Minibinder variants against 6-carboxy-5,6,7,8-tetrahydropterin synthase

The site on this bacterial 6-carboxy-5,6,7,8-tetrahydropterin synthase posed a problem of mixed chemistry. Its loops placed methionine, phenylalanine and leucine among histidines and charged residues, so a 65-residue helical binder had to cover nonpolar surface without stranding the polar groups beside it. All structures and changes in binding described here were computed, and none was measured.

Target sequence: MEIYKDFSFDSAHFLPHVPEGHKCKNMHGHTYRLRVFVKGERHPHLGWIMDFKELKDIINPLIDQLDHKLINDIKGLENPTAENITVWIWDNIKPLLSNLSKIELYETPTTGVIYNGE

Starting binder and first incumbent: QTAAERFVENLKDAHGGSLTRRQARMLIRLLQNSRASIRKNFGLSDSDVSEAIRILERIARRLAQ

Predicted complex (target, then binder):
Amino acid sequence: MEIYKDFSFDSAHFLPHVPEGHKCKNMHGHTYRLRVFVKGERHPHLGWIMDFKELKDIINPLIDQLDHKLINDIKGLENPTAENITVWIWDNIKPLLSNLSKIELYETPTTGVIYNGE
Amino acid sequence: QTAAERFVENLKDAHGGSLTRRQARMLIRLLQNSRASIRKNFGLSDSDVSEAIRILERIARRLAQ
């Protein structure tokens, strides 16, 4: 059984390696949506896999690092494609959340990246 | 056209030709938070960034009406 929680952050980036004249060479912002999945079994007494507040409290500090920031300023995200941001998010959450099973990062309501650590 | 006006036009183009009020307010905060990095990466003076913020503030005010 998987549970999930959604998070949102507003950030800007530019893609330094795209050809000159490409729109993504210029700074632009997105409202990112992050979905974080946790896999496990229901607690026999409590009935949940984990408290959603605990999940929120684990993830919110990472959201604060991204929110209203130029993502290119973050070490390891100098080339901040949606794919690279997704992997960076995973690598920062996984040590804090051993039962993390999947994340989804949406740059727009219709475009996103799905990643499970592989 | 000033460097700041050109920079804001590039921001608009990257957002499909216009900015919403939410986008303009986010970009204002971002320019304030990352001023030095934006100056370096986009070749802007400190006064250019301040002018770009003022342009974005004017856009956000217009869209609030």
């Amino acid at each position: 059984m998987e549970i999930y929680k959604d998070f949102s952050f507003d950030s800007a980036h530019f893609l330094p390696h795209v050809p000159e004249g490409h729109k993504c060479k210029n700074m632009h912002g997105h409202t990112y949506r992050l979905r974080v999945f946790v896999k496990g079994e229901r607690h026999p007494h409590l009935g949940w896999i984990m408290d959603f507040k605990e999940l929120k409290d684990i993830i919110n500090p990472l959201i604060d690092q991204l929110d209203h920031k130029l993502i290119n300023d973050i070490k390891g995200l100098e080339n901040p494609t949606a794919e690279n941001i997704t992997v960076w998010i995973w690598d920062n959450i996984k040590p804090l959340l051993s039962n993390l099973s999947k994340i989804e990062l949406y740059e727009t309501p219709t475009t996103g990246v799905i990643y499970n650590g592989e | 056209q000033t460097a700041a006006e050109r920079f804001v036009e590039n921001l608009k183009d990257a957002h499909g030709g216009s900015l919403t009020r939410r986008q303009a307010r986010m970009l204002i905060r971002l320019l304030q938070n990352s001023r030095a990095s934006i100056r370096k990466n986009f070749g802007l003076s400190d006064s250019d960034v301040s002018e770009a913020i003022r342009i974005l503030e004017r856009i956000a005010r217009r869209l609030a009406q």

The first mutant was M26I, in helix 2 of the binder, where methionine lay against target D10, G29 and H68. Grafting it onto the incumbent left the predicted grip unchanged, and it was not kept. Isoleucine reached only D10, and binder L30 lost target M27, so these contacts apparently counted for little in this background.

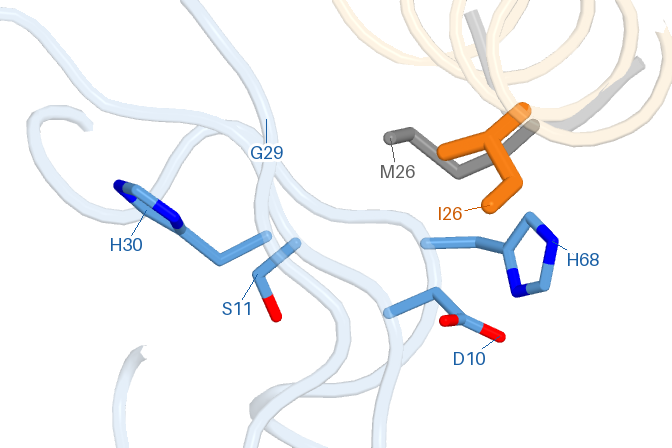
M26I beside target D10, G29 and H68, with the old side chain gray, the new one orange and target residues blue. Throughout, dashed lines are the polar contacts of just the one model drawn; the text follows the consensus of the predictions, so the two can differ.

R29S replaced a helix 2 arginine that rested on target H68 and hydrogen-bonded to it. Next to the incumbent, this mutant was predicted to bind equally well, and R29 stayed. Serine hardly reached H68, and binder N33 lost its bond to that residue's backbone. New contacts from binder M26 to target S11 and binder S34 to target D73 may have compensated.

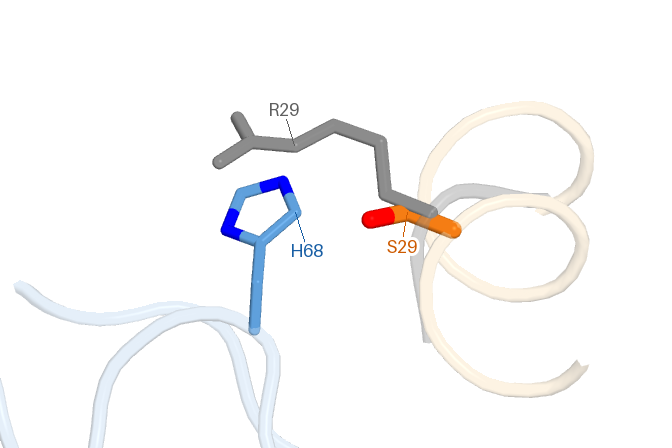
R29S beside target H68.

L30A shortened a helix 2 leucine that touched target A12, M27, K69 and L70. Compared with the incumbent, it was predicted to enhance affinity greatly, and it became the new incumbent. Alanine only grazed those residues, but binder M26 gained target S11 and A12, and binder S34 gained target L70. The leucine had probably been too bulky, holding its neighbours off the surface despite its own contacts.

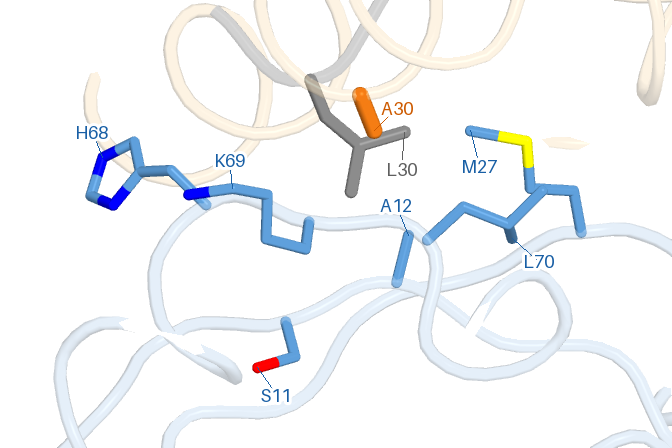
L30A among target A12, M27, K69 and L70.

N41Y changed a helix 3 asparagine lying against target F14. The modelled complex suggested looser binding than the incumbent's, and the change was dropped. Tyrosine kept F14 and added target L70, so the contacts did not explain the loss.

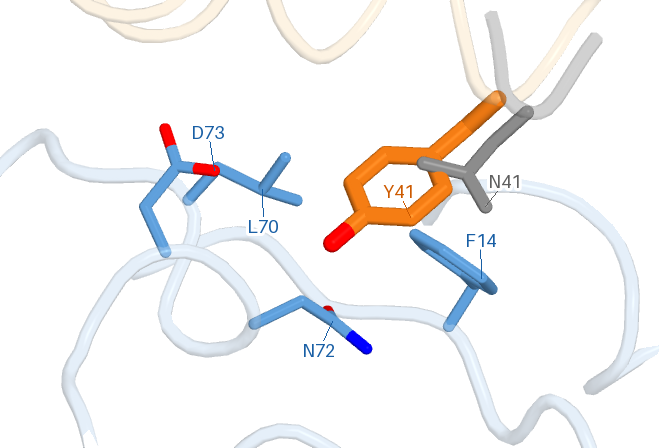
N41Y near target F14 and L70.

F7M exchanged a helix 1 phenylalanine that sat on target M27. The computed call was that binding stayed flat, and F7 remained. Methionine also met M27, although binder F42 lost target N26. Either nonpolar side chain seemed able to cover this spot.

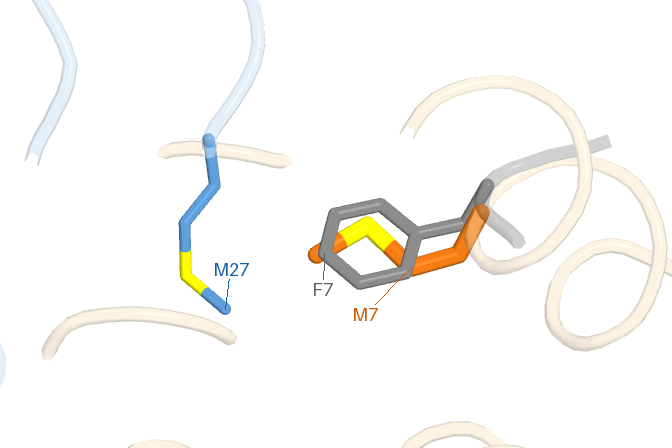
F7M beside target M27.

L11M altered another helix 1 residue touching target M27. With this change, the predicted association improved, and the mutant became the incumbent. Methionine held the same contact, while binder A14 gained target K23 and binder L27 gained target M27 and H28. An unbranched, flexible side chain may have let the surrounding residues settle closer.

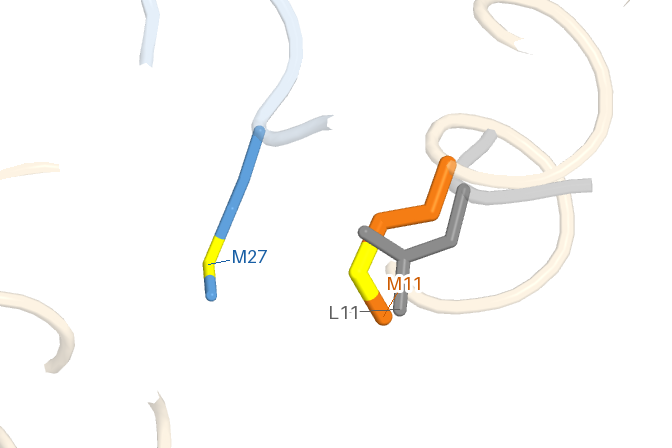
L11M beside target M27.

N33Y replaced a helix 2 asparagine that hydrogen-bonded to the backbone of target H68 and leaned on target K69. Adding it to the incumbent left the modelled grip as it was, and it was set aside. Tyrosine retained only the K69 contact, suggesting that the backbone bond was dispensable.

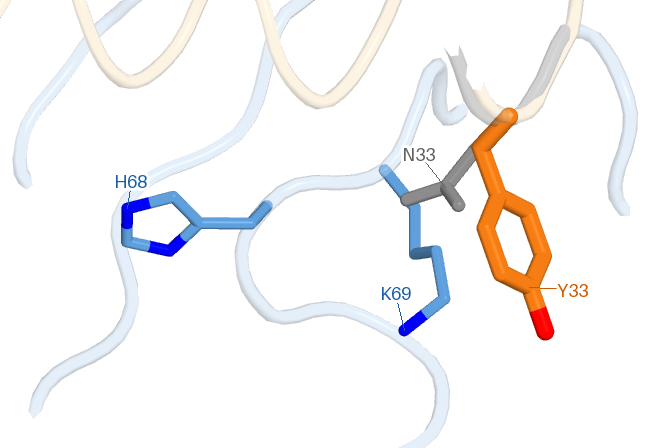
N33Y beside target H68 and K69.

D13L/L27V/N33R spanned two helices. In helix 1, D13 had touched target K23. In helix 2, L27 had touched target M27 and H28, and N33 target H68 and K69. The mutant was expected to bind about as well as the incumbent and was not adopted. L13 and V27 fell almost out of contact, while R33 bonded to the backbones of target D67 and H68 but brought its positive charge close to K69. Gains and losses may have cancelled.

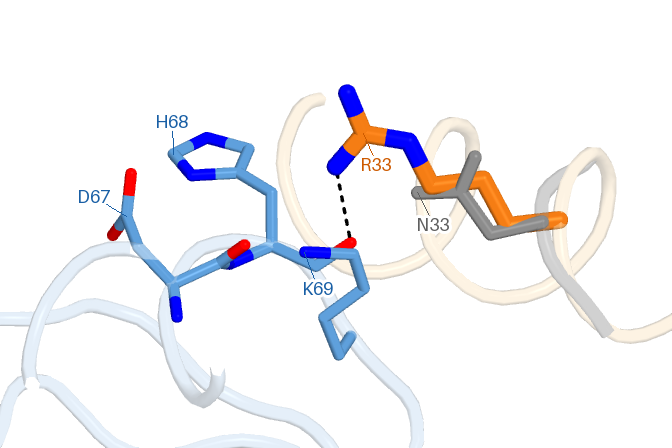
N33R near target D67, H68 and K69.

A14E changed a helix 1 alanine nestled against target K23 and H28. Relative to the incumbent, it was predicted to reduce affinity, so A14 stayed. Glutamate kept both contacts and bonded to the backbone of target C24, but binder H15 no longer rested on target H28, nor binder L27 on target M27. The new bond probably did not repay the cost of fitting in a larger, charged group.

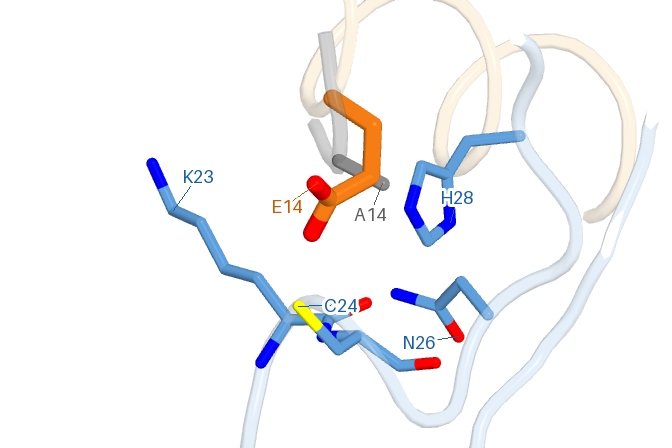
A14E among target K23, C24 and H28.

L31K replaced a helix 2 leucine that met target M27. The model pointed to looser binding, and the incumbent stood. Lysine still reached M27, but binder I38 lost target L70. A likely cost was placing a charge, which prefers water, beside a nonpolar patch.

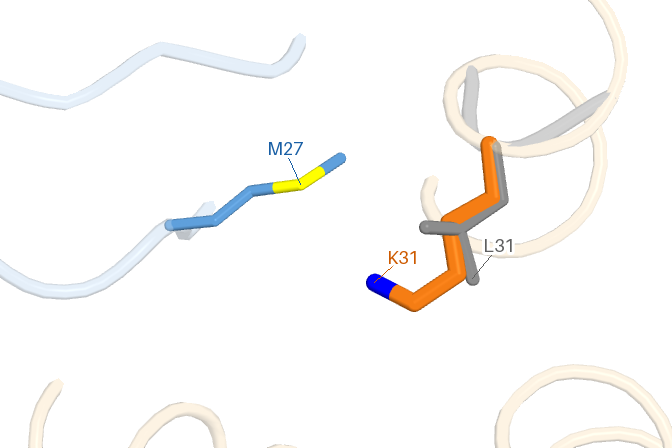
L31K beside target M27.

S34K altered the loop between helices 2 and 3, where serine touched target L70 and hydrogen-bonded to target D73. Here the call was that predicted binding fell sharply, and S34 was retained. Lysine formed a salt bridge with D73 and lay along target K69 and L70, yet binder L27 lost target M27 and binder I38 lost target L70. Its length may have disturbed the neighbouring nonpolar packing by more than a salt bridge could offset.

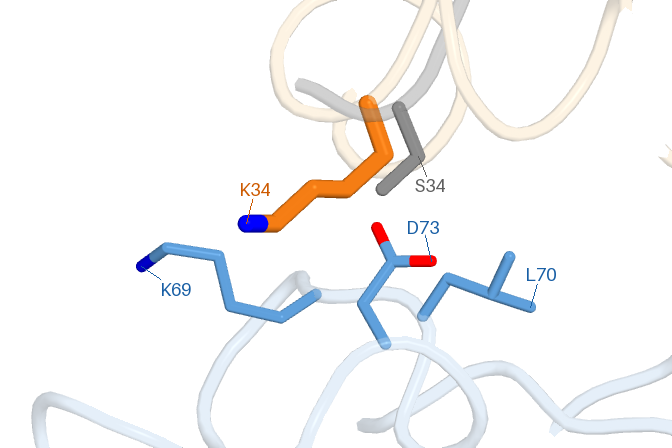
S34K among target K69, L70 and D73.

M26I/S37T/D46E changed helices 2, 3 and 4, respectively. M26 had covered target D10, S11, A12, G29 and H68, S37 had bonded to target D73, and D46 had no lasting target contact. With these changes, the modelled association seemed to hold, and none was carried forward. I26 gave up G29 and H68, T37 kept the bond and added target L70, and E46 stayed out of contact. Small opposing effects could have been hidden in the total.

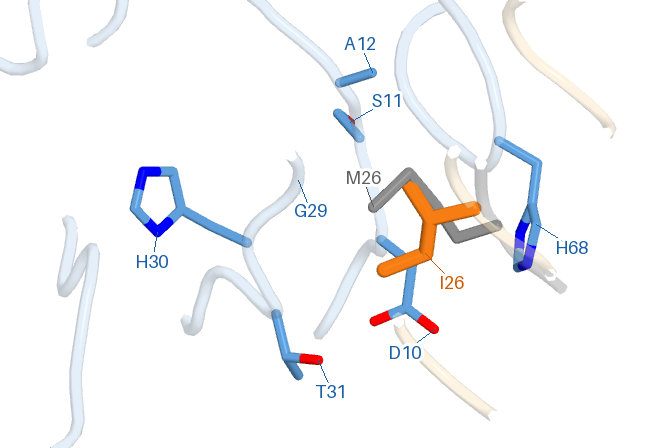
M26I near target D10, S11, A12, G29 and H68.

D13E lengthened the helix 1 aspartate next to target K23. Grafted onto the incumbent, it made no real difference to the predicted grip and was not kept. Glutamate scarcely met K23, suggesting that this contact contributed little.

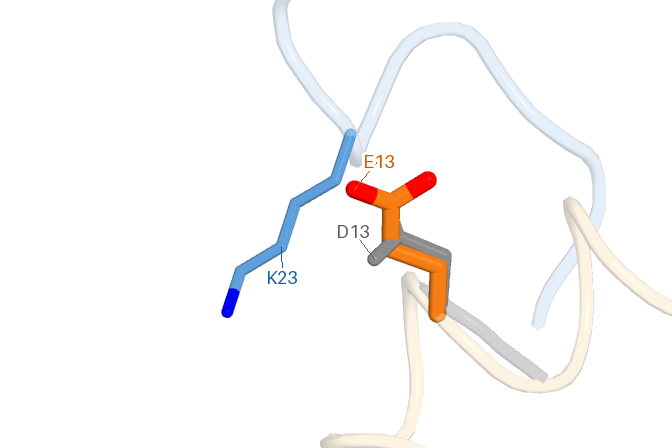
D13E beside target K23.

I38L reshaped a helix 3 side chain that touched target M27 and L70. Next to the incumbent, the mutant was computed to bind equally well, and I38 stayed. Leucine only brushed M27, binder L27 also lost that residue, and binder N33 lost its bond to target H68. The contacts did not explain why these losses were tolerated.

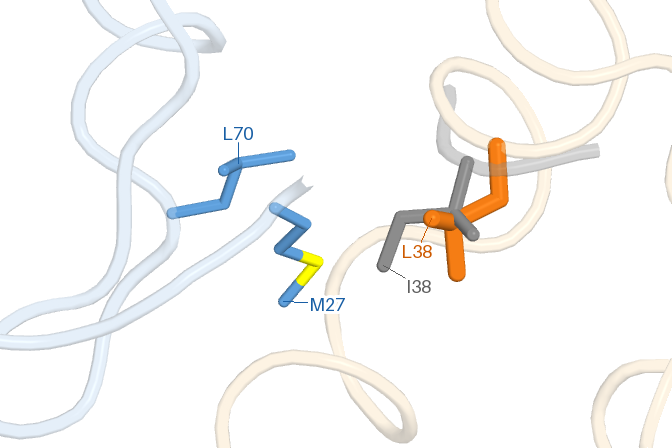
I38L near target M27 and L70.

H15T replaced a helix 1 histidine that lay on target H28 and G29 and bonded to the G29 backbone. It was predicted to preserve the incumbent's affinity and was not taken up. Threonine made only glancing contact with either residue, so neither the ring nor its hydrogen bond appeared essential.

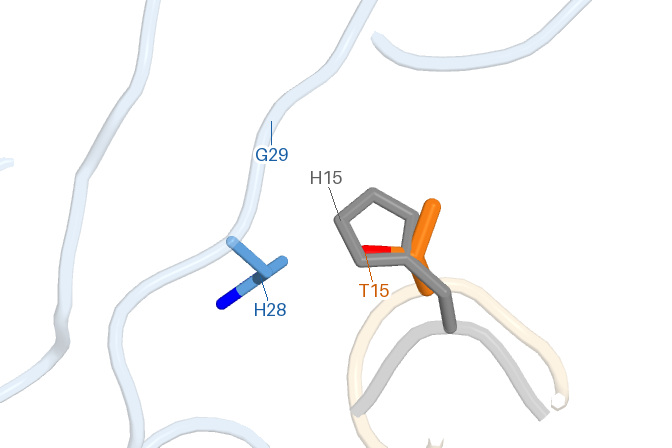
H15T beside target H28 and G29.

M26A trimmed the helix 2 methionine spanning target D10, S11, A12, G29 and H68. The modelled complex indicated looser binding than the incumbent's, so M26 remained. Alanine touched only D10. Since isoleucine had been tolerated, the position probably needed nonpolar bulk more than methionine itself.

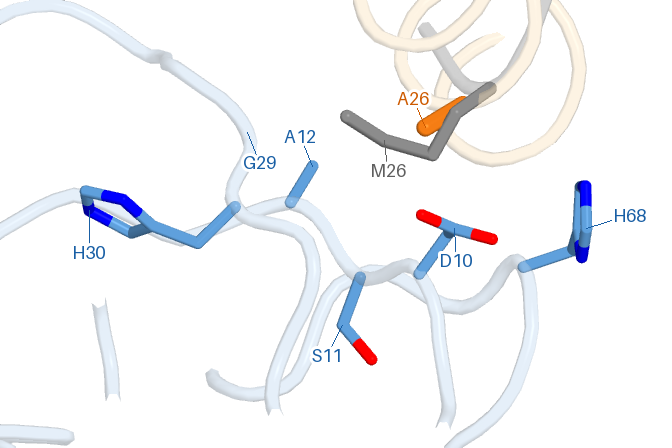
M26A near target D10, S11, A12, G29 and H68.

R21L/L31A/S37T combined two changes in helix 2 with one in helix 3. R21 had made no persistent target contact, L31 had touched target M27, and S37 had bonded to target D73. The computed call was that binding went up, and all three entered the incumbent. L21 remained off the interface and A31 nearly lost M27. T37 kept its bond while adding target F14 and L70, and binder A30 settled against target K69 and L70, although binder I38 lost L70 and binder N33 lost its backbone bond. Threonine's extra methyl and the room left at position 31 may have worked together, but no change was isolated, and S37T had already appeared in a neutral mutant.

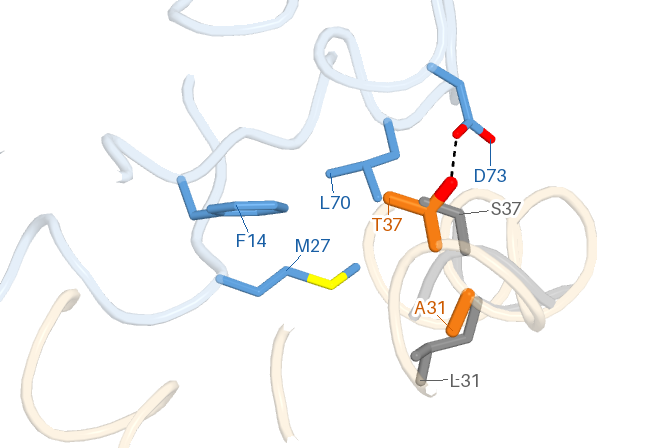
S37T and L31A among target F14, M27, L70 and D73.

H15L/N33Y/F42V changed helices 1, 2 and 3. H15 had touched target H28 and bonded to the target G29 backbone, N33 now only skimmed the target, and F42 had covered target F14, N26 and M27. With these changes, the predicted association deteriorated greatly, and the incumbent stood. L15 kept H28 without the bond, Y33 met target K69, and V42 made no stable contact. Losing the phenylalanine ring was the likeliest cause, since N33Y and a different change at position 15 had been tolerated, but neither F42V nor H15L was tested alone.

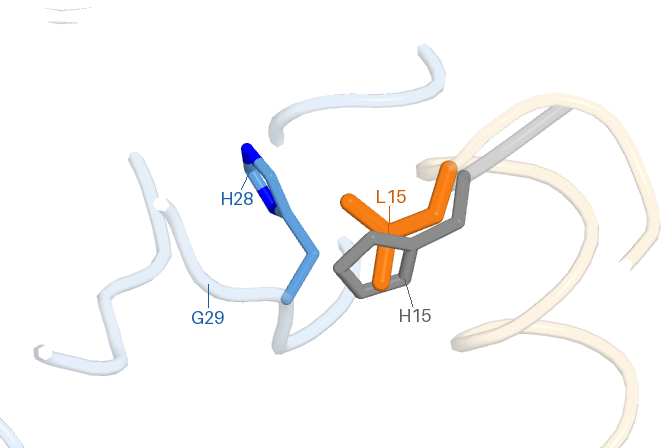
H15L beside target H28 and G29.

The best design overall was L11M/R21L/L30A/L31A/S37T. It was predicted to bind far better than the start, and its interface was modelled with confidence.

Final sequence: QTAAERFVENMKDAHGGSLTLRQARMLIRAAQNSRATIRKNFGLSDSDVSEAIRILERIARRLAQ

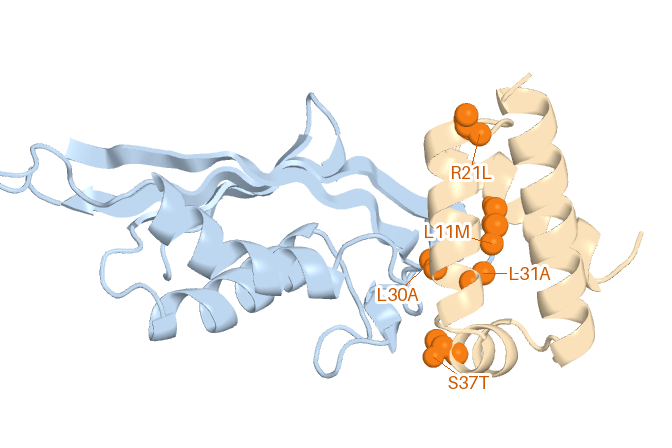
The whole final complex, with the target pale blue, the binder pale orange and side chains that differ from the start as orange spheres.

The predictions favored a nonpolar enclosure for target M27, built from binder F7, M11, L27, I38 and F42, with F42 also covering target F14 and N26. Methionine was preferred to leucine at binder position 11, while positions 7 and 38 accepted similar nonpolar residues. Helix 2 did best with a sizeable nonpolar side chain at 26, over target D10 to A12, and a small one at 30, where alanine gave the largest predicted gain. Small hydroxyl-bearing residues at binder 34 and 37 suited target L70 and D73, although T37 was favored only together with L21 and A31. Binder R22 formed a salt bridge to target D10 but was never varied, and the hydrogen bonds from binder 15, 29 and 33 each appeared replaceable.

On the binder, the predictions argued against leucine at 30, alanine at 26, glutamate at 14, lysine at 31 or 34, tyrosine at 41 and probably a small residue at 42. They generally favored side chains sized to let their neighbours reach the target over ones that added a polar bond at the expense of that fit.